Fitting an antibody to the PB1 domain of NADPH oxidase activator

The surface covered here is a patchwork: an acidic strand on one side, a greasy area around a cysteine and a methionine on the other, and a lone lysine between them. It belongs to the PB1 domain of NADPH oxidase activator from Dictyostelium discoideum. The binder is an antibody Fv with a heavy chain (HC) and a light chain (LC), and residues are numbered sequentially along each chain shown.

Target sequence: KITLKVFYKDRRLIQIPVPCNLSTFIQKIELKFEITISDKFSLSFQLDGEENEINSQVQLDKMICMEINEINVKDI
Starting binder: VH: QVHLQQSGAELMKPGASVKISCKATGYTGTRYIMEWVKQRPGHGLEWLGEIMMIVGYVHYNEKFKGKATFTTDTSSNTAYMQLSSLTSEDSAVYYCSRGLGTNGMDYWGQGTSVTVSS VL: DIVMTQATPSIPVTPGESVSISCRSNKSLHHPIRRKKLYWFLQRPGQSPRLLIFRLSNRASGVPDRFSGSGSGTAFTLRISRVEAADVGIYFCLQTFNDQPTFGAGTKLELK

Co-folded model of the target and the binder:
Amino acid sequence: KITLKVFYKDRRLIQIPVPCNLSTFIQKIELKFEITISDKFSLSFQLDGEENEINSQVQLDKMICMEINEINVKDI
Amino acid sequence: QVHLQQSGAELMKPGASVKISCKATGYTGTRYIMEWVKQRPGHGLEWLGEIMMIVGYVHYNEKFKGKATFTTDTSSNTAYMQLSSLTSEDSAVYYCSRGLGTNGMDYWGQGTSVTVSS
Amino acid sequence: DIVMTQATPSIPVTPGESVSISCRSNKSLHHPIRRKKLYWFLQRPGQSPRLLIFRLSNRASGVPDRFSGSGSGTAFTLRISRVEAADVGIYFCLQTFNDQPTFGAGTKLELK
Repeated sequence: KITLKVFYKDRRLIQIPVPCNLSTFIQKIELKFEITISDKFSLSFQLDGEENEINSQVQLDKMICMEINEINVKDI
Repeated sequence: QVHLQQSGAELMKPGASVKISCKATGYTGTRYIMEWVKQRPGHGLEWLGEIMMIVGYVHYNEKFKGKATFTTDTSSNTAYMQLSSLTSEDSAVYYCSRGLGTNGMDYWGQGTSVTVSS
Repeated sequence: DIVMTQATPSIPVTPGESVSISCRSNKSLHHPIRRKKLYWFLQRPGQSPRLLIFRLSNRASGVPDRFSGSGSGTAFTLRISRVEAADVGIYFCLQTFNDQPTFGAGTKLELK
């Protein structure tokens, strides 16, 4: 289990299993912020000064393996 | 200074398998990704895939699934790529390179030439 | 699949000239978050590729400021001001916009 700092208007903490499938990850954010993630939202992390979108299992796995624990959620 | 040292040239028969090594030195961290790239004359560069060295997570180019297999030996900080069922299409220079997520393949091995005789 | 096209396979140059090398994608790479997923490499004769530009416009360590990258959407450019003899070789673009990175076929820069 790992703890993520998720920002959507404010910062909240979620715990996710390791490994974590993308749908479980999305669901935990949806529950914590009481939102429905759709194509009007983006989820991302920062790596080397560049914002990287979490839109696939590969990107989620890379985030976890790189031990990145801060995630931004934005209305598009 | 990061340095990537690859194994030497290979002359292979069709249908055989070959295993290429890439030993990393000078790394100061434990988390990194090794990329594998193929270069044939007239076909440019092709990304074959990547492996996370400590965790062993692999992500292949779909075109090369079943052809290439990536493994690691963490005790020697060495990445391996095995090519199976060799054909003339596999004759190429193969490179290992530091991961895309660390400022974009900024260190490359010297290349390993694989020649598959017809 | 995202296909990267470098339509010009070879560009003859005279030292001191400025040159632009083009790279085009078959799909738009413009995105609020992923827009910086374009890279440029130089491979000199007999050498491994060398990173020149990462994430669209950032110069790699040791790369002179006469190299610059730009572009958006489907069109990307590497500009080399005041070309030197050491700049000869093959230039490749690379996209990492999706989970399947692809290179352009290369553009050879050669002295006249």

Everything below is computed, not measured: a structure prediction model supplied the poses, and its interface score, not an assay, decided each outcome. Whether any of these designs really binds is unknown.

In the starting model, the light chain faced the target's acidic strand. LC R55 formed a salt bridge with target E50, LC R34 lay against target E53, and LC D99 hydrogen-bonded to target S56. The heavy chain covered the rest. HC R31 paired with target E67, HC E50 paired with target K62, and HC M52 and V55 rested on target C65. Each design below was compared with the reference, meaning the best design so far.

The first design carried HC G101L+T102S, both in CDR-H3. Re: G101L+T102S on this binder, the prediction was that it bound the target more tightly, so it became the reference. G101 and T102 had made only glancing contact near target D48. In the new model L101 lay against target L47 and M66, while S102 hydrogen-bonded to D48. A likely reason is that leucine offered a greasy side chain where glycine had none, though the pair was not separated.

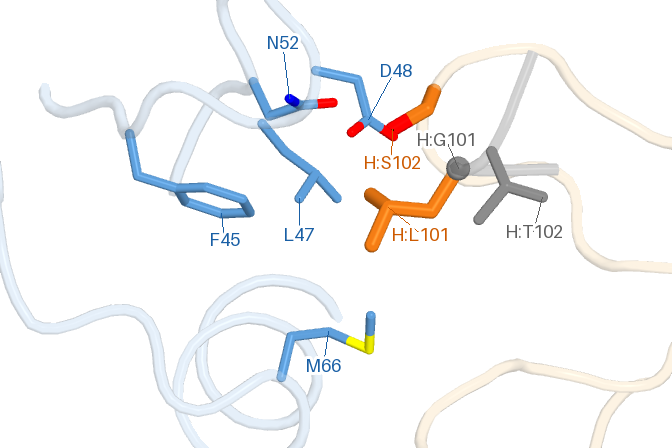
HC G101L and T102S, old side chains gray and new ones orange, near target residues F45, L47, D48, N52 and M66 in blue. Here and below, any dashes link polar atoms that lie close in one sampled model; the text counts only contacts that most of the models share.

Next came HC V55G in CDR-H2 with LC R34G in CDR-L1. For the binder carrying V55G+R34G, the association with the target was predicted to be strongly disfavored relative to the reference, which stayed in place. V55 had covered target C65, and R34 had formed a salt bridge with target E53. The variant had no trustworthy modelled pose, but glycine can supply neither the greasy surface nor the charge, which probably explains the drop.

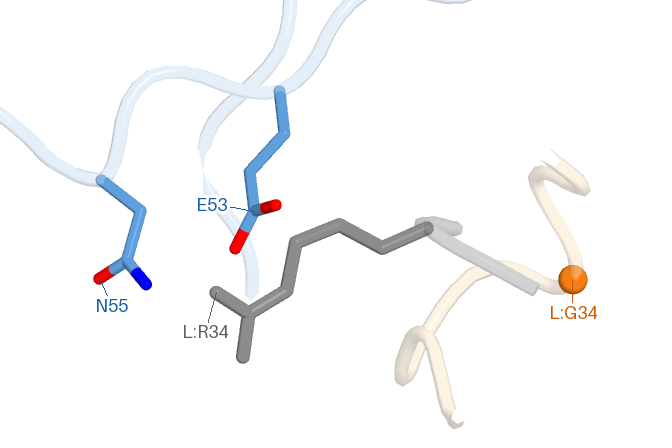
LC R34G beside target residues E53 and N55, with the variant laid onto the earlier pose.

The following design joined HC L101V to LC R34K. According to the prediction, this variant bound the target worse than the reference, and it was set aside. V101 still touched target L47 and M66 and also reached F45 and K62, so its contacts do not explain the loss. K34 kept its positive charge and lay against target E53, but it hydrogen-bonded to target N55 instead of keeping the salt bridge with E53. That lost pairing may have been the cost.

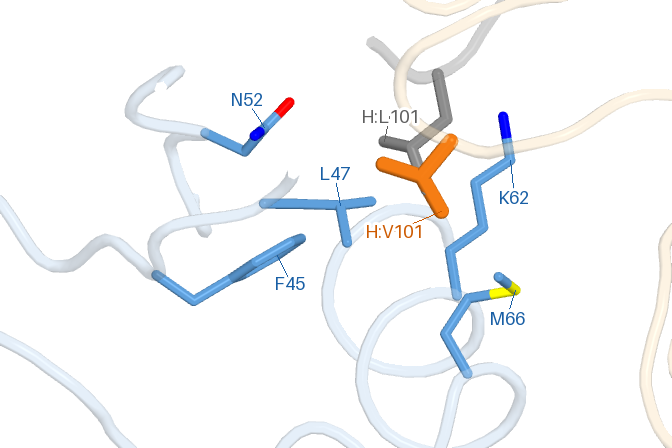
HC L101V near target residues F45, L47, N52, K62 and M66.

HC M52A in CDR-H2 was then combined with LC H31T in CDR-L1. Re: M52A+H31T on this binder, it was predicted to bind the target more loosely, and the reference was unchanged. M52 had covered target K62 and C65, whereas A52 only grazed C65. T31 settled against target E53, which H31 had scarcely met. The short alanine side chain probably left part of the surface uncovered, a gap that new contacts from HC Y57 to target V58 and K62 did not make up for.

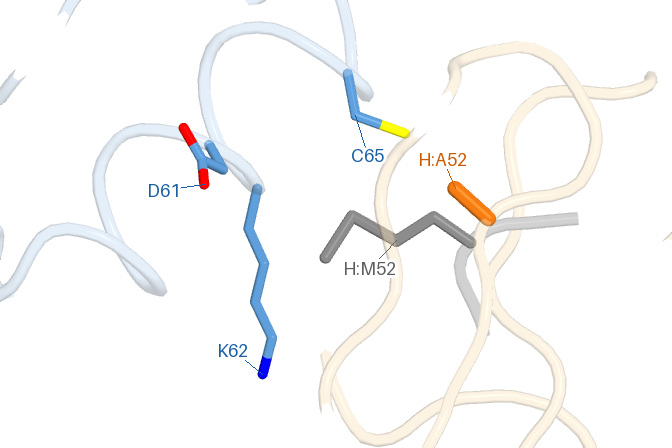
HC M52A near target residues D61, K62 and C65.

Another design carried HC I33L in CDR-H1 and LC D99P in CDR-L3. For the binder carrying I33L+D99P, the association was predicted to be heavily disfavored relative to the reference, which was kept. I33 had rested on target K62, while D99 had hydrogen-bonded to target S56 and Q59 and touched V58. No reliable pose was available for the variant. Proline's side chain cannot form the hydrogen bonds that aspartate can, a plausible source of the loss, although I33L may have contributed.

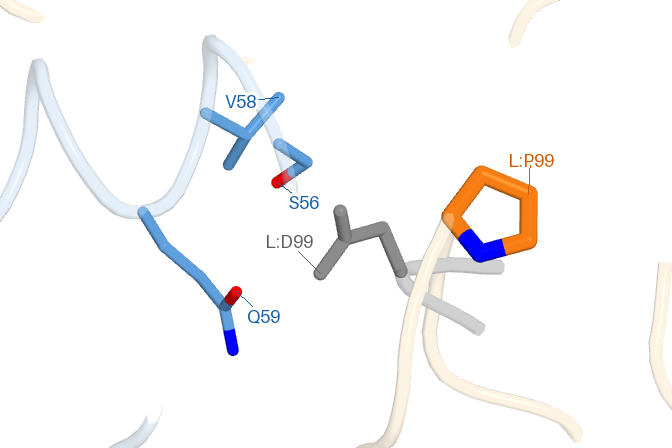
LC D99P near target residues S56, V58 and Q59.

The same light-chain position changed again in HC M52E+LC D99E. According to the prediction, this variant bound the target far worse than the reference, so neither replacement was kept. M52 had lain on target K62 and C65, and D99 had held S56 and Q59. Glutamate keeps aspartate's charge but is longer, so the D99 site may be sensitive to length as well as chemistry. The model placed the variant too uncertainly to show this, and M52E could equally have done the damage.

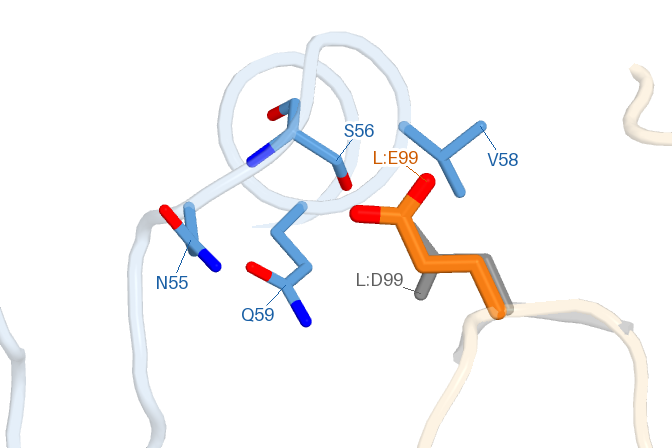
LC D99E near target residues N55, S56, V58 and Q59, with the variant laid onto the earlier pose.

HC L101G was then paired with LC I33N in CDR-L1. Re: L101G+I33N on this binder, the prediction was looser binding to the target, and the reference held. L101 had covered target L47 and M66, and LC I33 had rested against target E51 and E53. The variant's pose was too uncertain to read contacts from. Removing the leucine side chain probably cost greasy contact, but the share due to I33N is unknown.

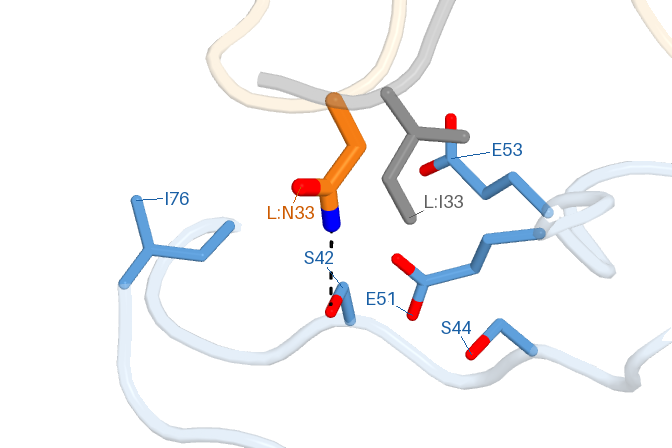
LC I33N near target residues S42, S44, E51, E53 and I76.

HC Y57S, in CDR-H2, was joined to HC L101I. For the binder carrying Y57S+L101I, the association was predicted to be on par with the reference, which was retained. Y57 had touched target D61 and C65, and S57 made no steady contact. I101 remained on target L47 and added F45 and K62, though it left M66. Isoleucine, as greasy as leucine and similar in size, may have offset the lost tyrosine contacts.

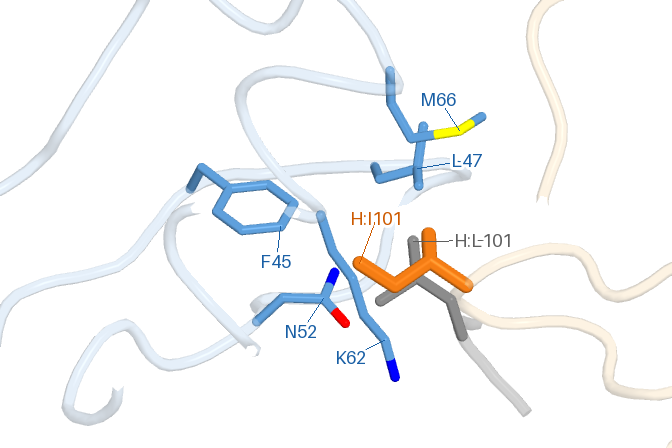
HC L101I near target residues F45, L47, N52, K62 and M66.

Position 57 changed differently in HC Y57F+N103R, the second replacement lying in CDR-H3. According to the prediction, this variant bound the target better than the reference, and both replacements were carried forward. F57 stayed on target D61, left C65, and gained P19 and I64. HC L101 also reached target F45. Phenylalanine lacks tyrosine's polar hydroxyl, which plausibly suits the greasy P19 and I64. R103, like N103 before it, made no steady contact, so any contribution from it is unexplained.

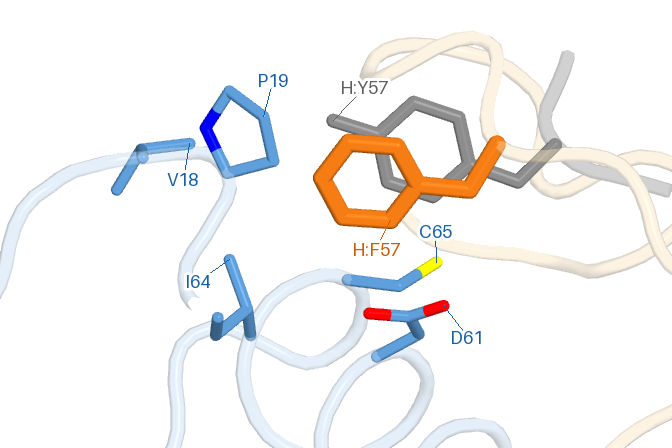
HC Y57F near target residues V18, P19, D61, I64 and C65.

The next design held HC Y32A in CDR-H1 and LC R34Y. Re: Y32A+R34Y on this binder, it was predicted to bind the target more loosely, and the reference did not change. Y32 had only brushed target C65, and A32 made no steady contact. Y34 hydrogen-bonded to target S42 and S44 but gave up the arginine's salt bridge with target E53. The whole pose shifted, and HC R31 lost its salt bridge with target E67. Losing positive charge opposite the acidic strand was probably part of the cost.

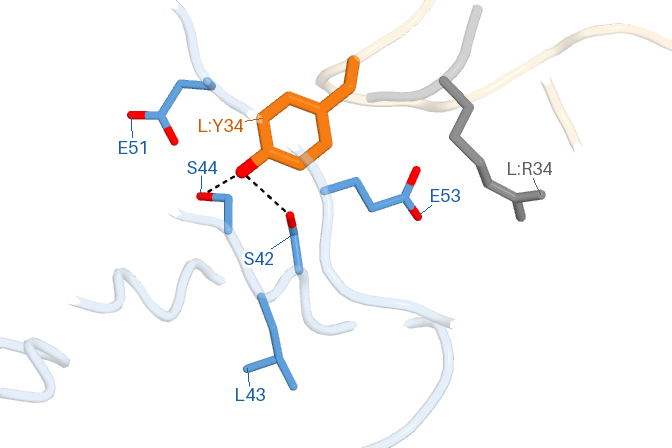
LC R34Y near target residues S42, L43, S44, E51 and E53, with the old binder laid onto the new pose.

Two CDR-H2 positions changed together in HC V55I+H59K. For the binder carrying V55I+H59K, the association was predicted to be strongly disfavored relative to the reference, which remained. V55 had rested on target C65 and H59 on target V58, but the variant had no dependable pose. Isoleucine is larger than valine, so the spot over C65 may have little spare room; the blame cannot be divided between the two.

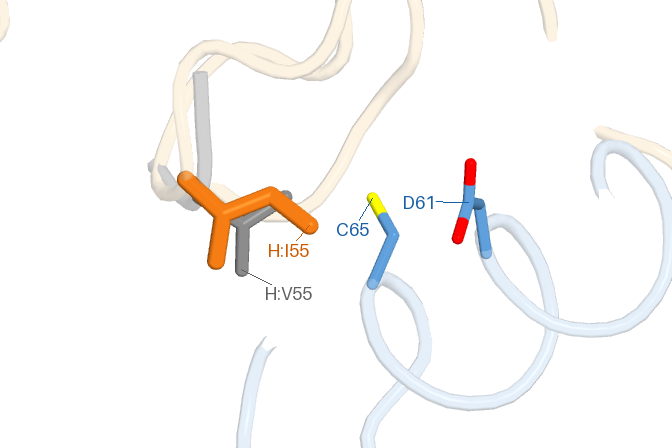
HC V55I near target residues D61 and C65, with the variant laid onto the earlier pose.

HC L101G+S102T restored the starting residues at both CDR-H3 positions. According to the prediction, this variant bound the target far worse than the reference, so L101 and S102 were kept. L101 had by then covered target F45, L47, K62 and M66, and S102 had hydrogen-bonded to target D48. No confident placement was available for the variant, but losing the leucine side chain probably uncovered the greasy patch.

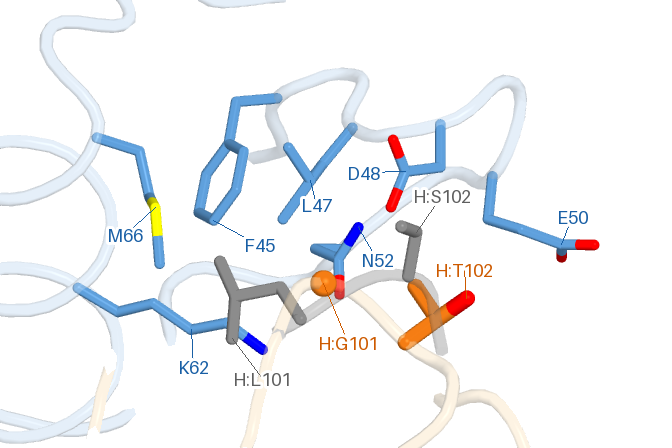
HC L101G and S102T near target residues F45, L47, D48, E50, N52, K62 and M66.

HC R31N in CDR-H1 came with LC K36H in CDR-L1. Re: R31N+K36H on this binder, the prediction was looser binding to the target, and the reference stayed. R31 had touched target C65 and E67 and formed a salt bridge with E67. N31 kept hydrogen bonds to E67 and to the backbone of C65, but asparagine is uncharged, so the lost charge pairing is the likelier reason. K36 had only skimmed target E50, and H36 made no steady contact.

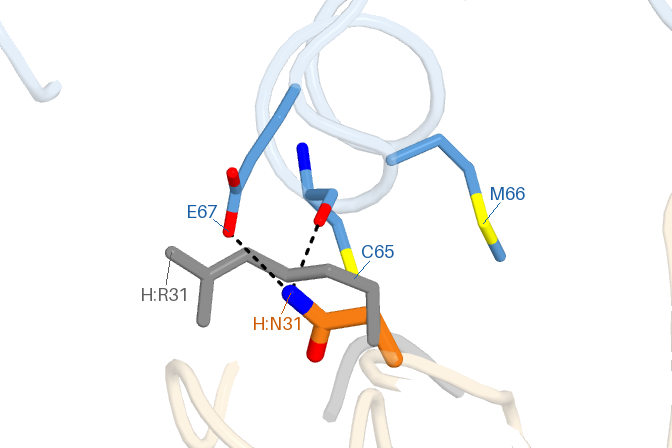
HC R31N near target residues C65, M66 and E67.

HC H59F was then combined with HC L101T. For the binder carrying H59F+L101T, the association was predicted to be heavily disfavored relative to the reference, and neither replacement was adopted. H59 had rested on target V58, and L101 had covered target F45, L47, K62 and M66. Contacts could not be read from so uncertain a pose. Threonine is smaller and more polar than leucine, a poor match for that greasy patch, though H59F may share the blame.

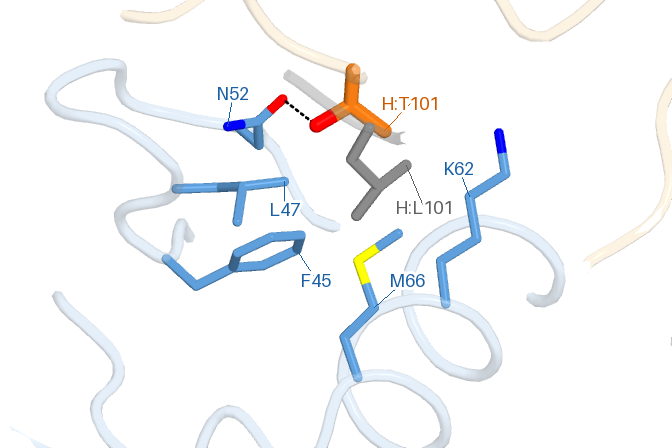
HC L101T near target residues F45, L47, N52, K62 and M66.

HC T30R in CDR-H1 was joined to LC H31T, seen earlier beside M52A. According to the prediction, this variant bound the target better than the reference, and it became the new one. T30 had made no steady contact, whereas R30 formed a salt bridge with target D48 and lay against M66. Opposite charges offer a natural explanation. LC T31, like H31 before it, merely grazed target E53, so its part in the gain is unclear.

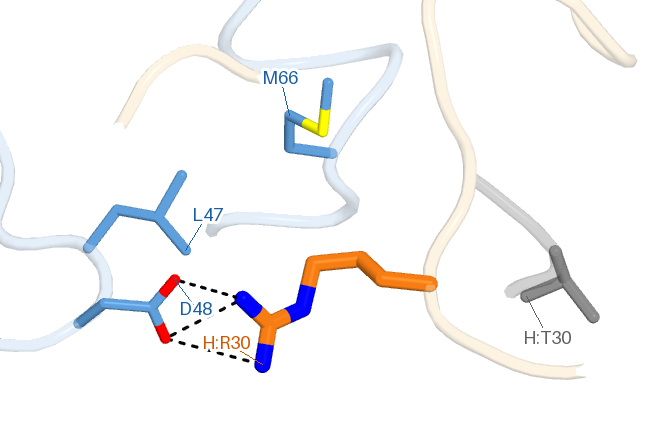
HC T30R near target residues L47, D48 and M66, with the old binder laid onto the new pose.

The next pair was HC Y32H in CDR-H1 and LC I33L in CDR-L1. Re: Y32H+I33L on this binder, it was predicted to bind the target more loosely, and the reference was kept. Y32 had barely met target C65, and H32 made no steady contact. LC L33 stayed on target E53 but left E51. Elsewhere, HC R30 lost its salt bridge with target D48, and HC F57 came away from P19 and I64. Those losses probably account for the result, but do not show which replacement caused them.

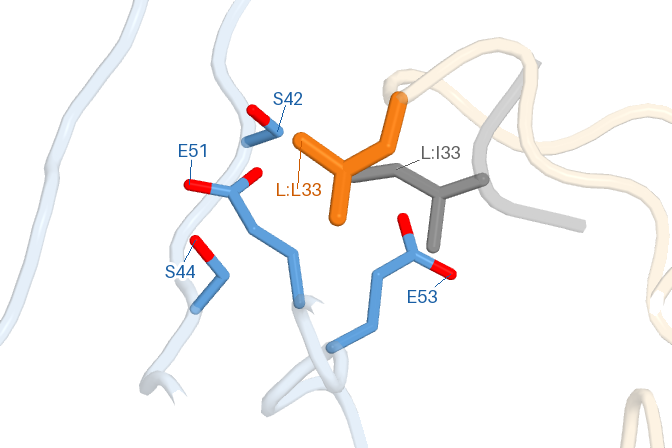
LC I33L near target residues S42, S44, E51 and E53, with the old binder laid onto the new pose.

LC I33L returned with LC N58S in CDR-L2. For the binder carrying I33L+N58S, the association was predicted to be on par with the reference, which again stood. L33 rested on target E51 and E53 just as I33 had, and position 58 made no steady contact in either form. Leucine and isoleucine are similarly sized and greasy, which fits the tie. It also hints that Y32H was the costly half of the previous pair.

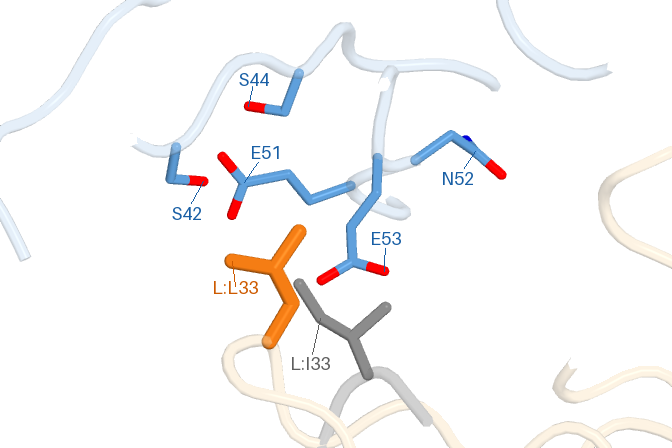
LC I33L near target residues S42, S44, E51, N52 and E53.

The best design overall was therefore the one carrying HC T30R+Y57F+G101L+T102S+N103R and LC H31T. It was predicted to bind far better than the starting binder, with moderate confidence in its modelled interface.

Final binder: VH: QVHLQQSGAELMKPGASVKISCKATGYTGRRYIMEWVKQRPGHGLEWLGEIMMIVGFVHYNEKFKGKATFTTDTSSNTAYMQLSSLTSEDSAVYYCSRGLLSRGMDYWGQGTSVTVSS VL: DIVMTQATPSIPVTPGESVSISCRSNKSLHTPIRRKKLYWFLQRPGQSPRLLIFRLSNRASGVPDRFSGSGSGTAFTLRISRVEAADVGIYFCLQTFNDQPTFGAGTKLELK

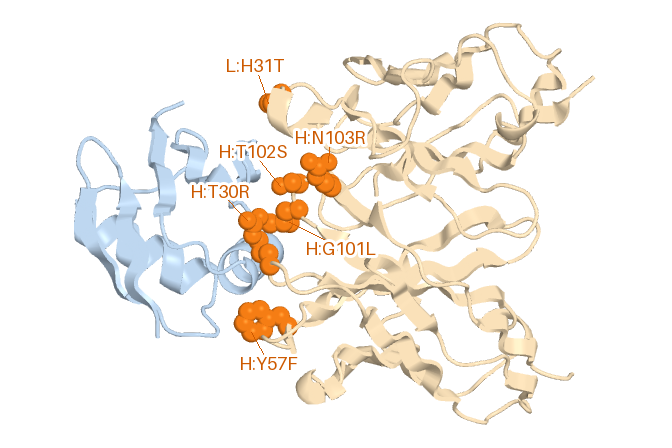
The whole final complex, target pale blue and binder pale orange, with the side chains that differ from the start shown as orange spheres.

What the predictions favored on this target was greasy side chains over its greasy patch and positive charge opposite its acids. At HC 101, leucine served best against target F45, L47 and M66; isoleucine was tolerated in a tied pair, while glycine, threonine and valine appeared only in losing pairs. At HC 57, phenylalanine suited P19 and I64, though N103R came with it and serine had once been part of a tie. Arginine at HC 30 and 31 faced target D48 and E67, and arginine at LC 34 faced E53; glycine, lysine and tyrosine at LC 34 all came in losing pairs. HC S102 met D48 in the best design, but its effect was never separated from that of L101. HC M52 and V55 over C65, HC H59 on V58, and LC D99 beside S56 were best left alone, since every replacement there sat in a losing pair, even if its partner may sometimes have been at fault. HC Y32 also seemed worth keeping, although its few contacts do not say why. LC I33 accepted leucine. The things to avoid are bare glycine or small polar residues over the greasy patch, and the loss of arginines that face the target's acids.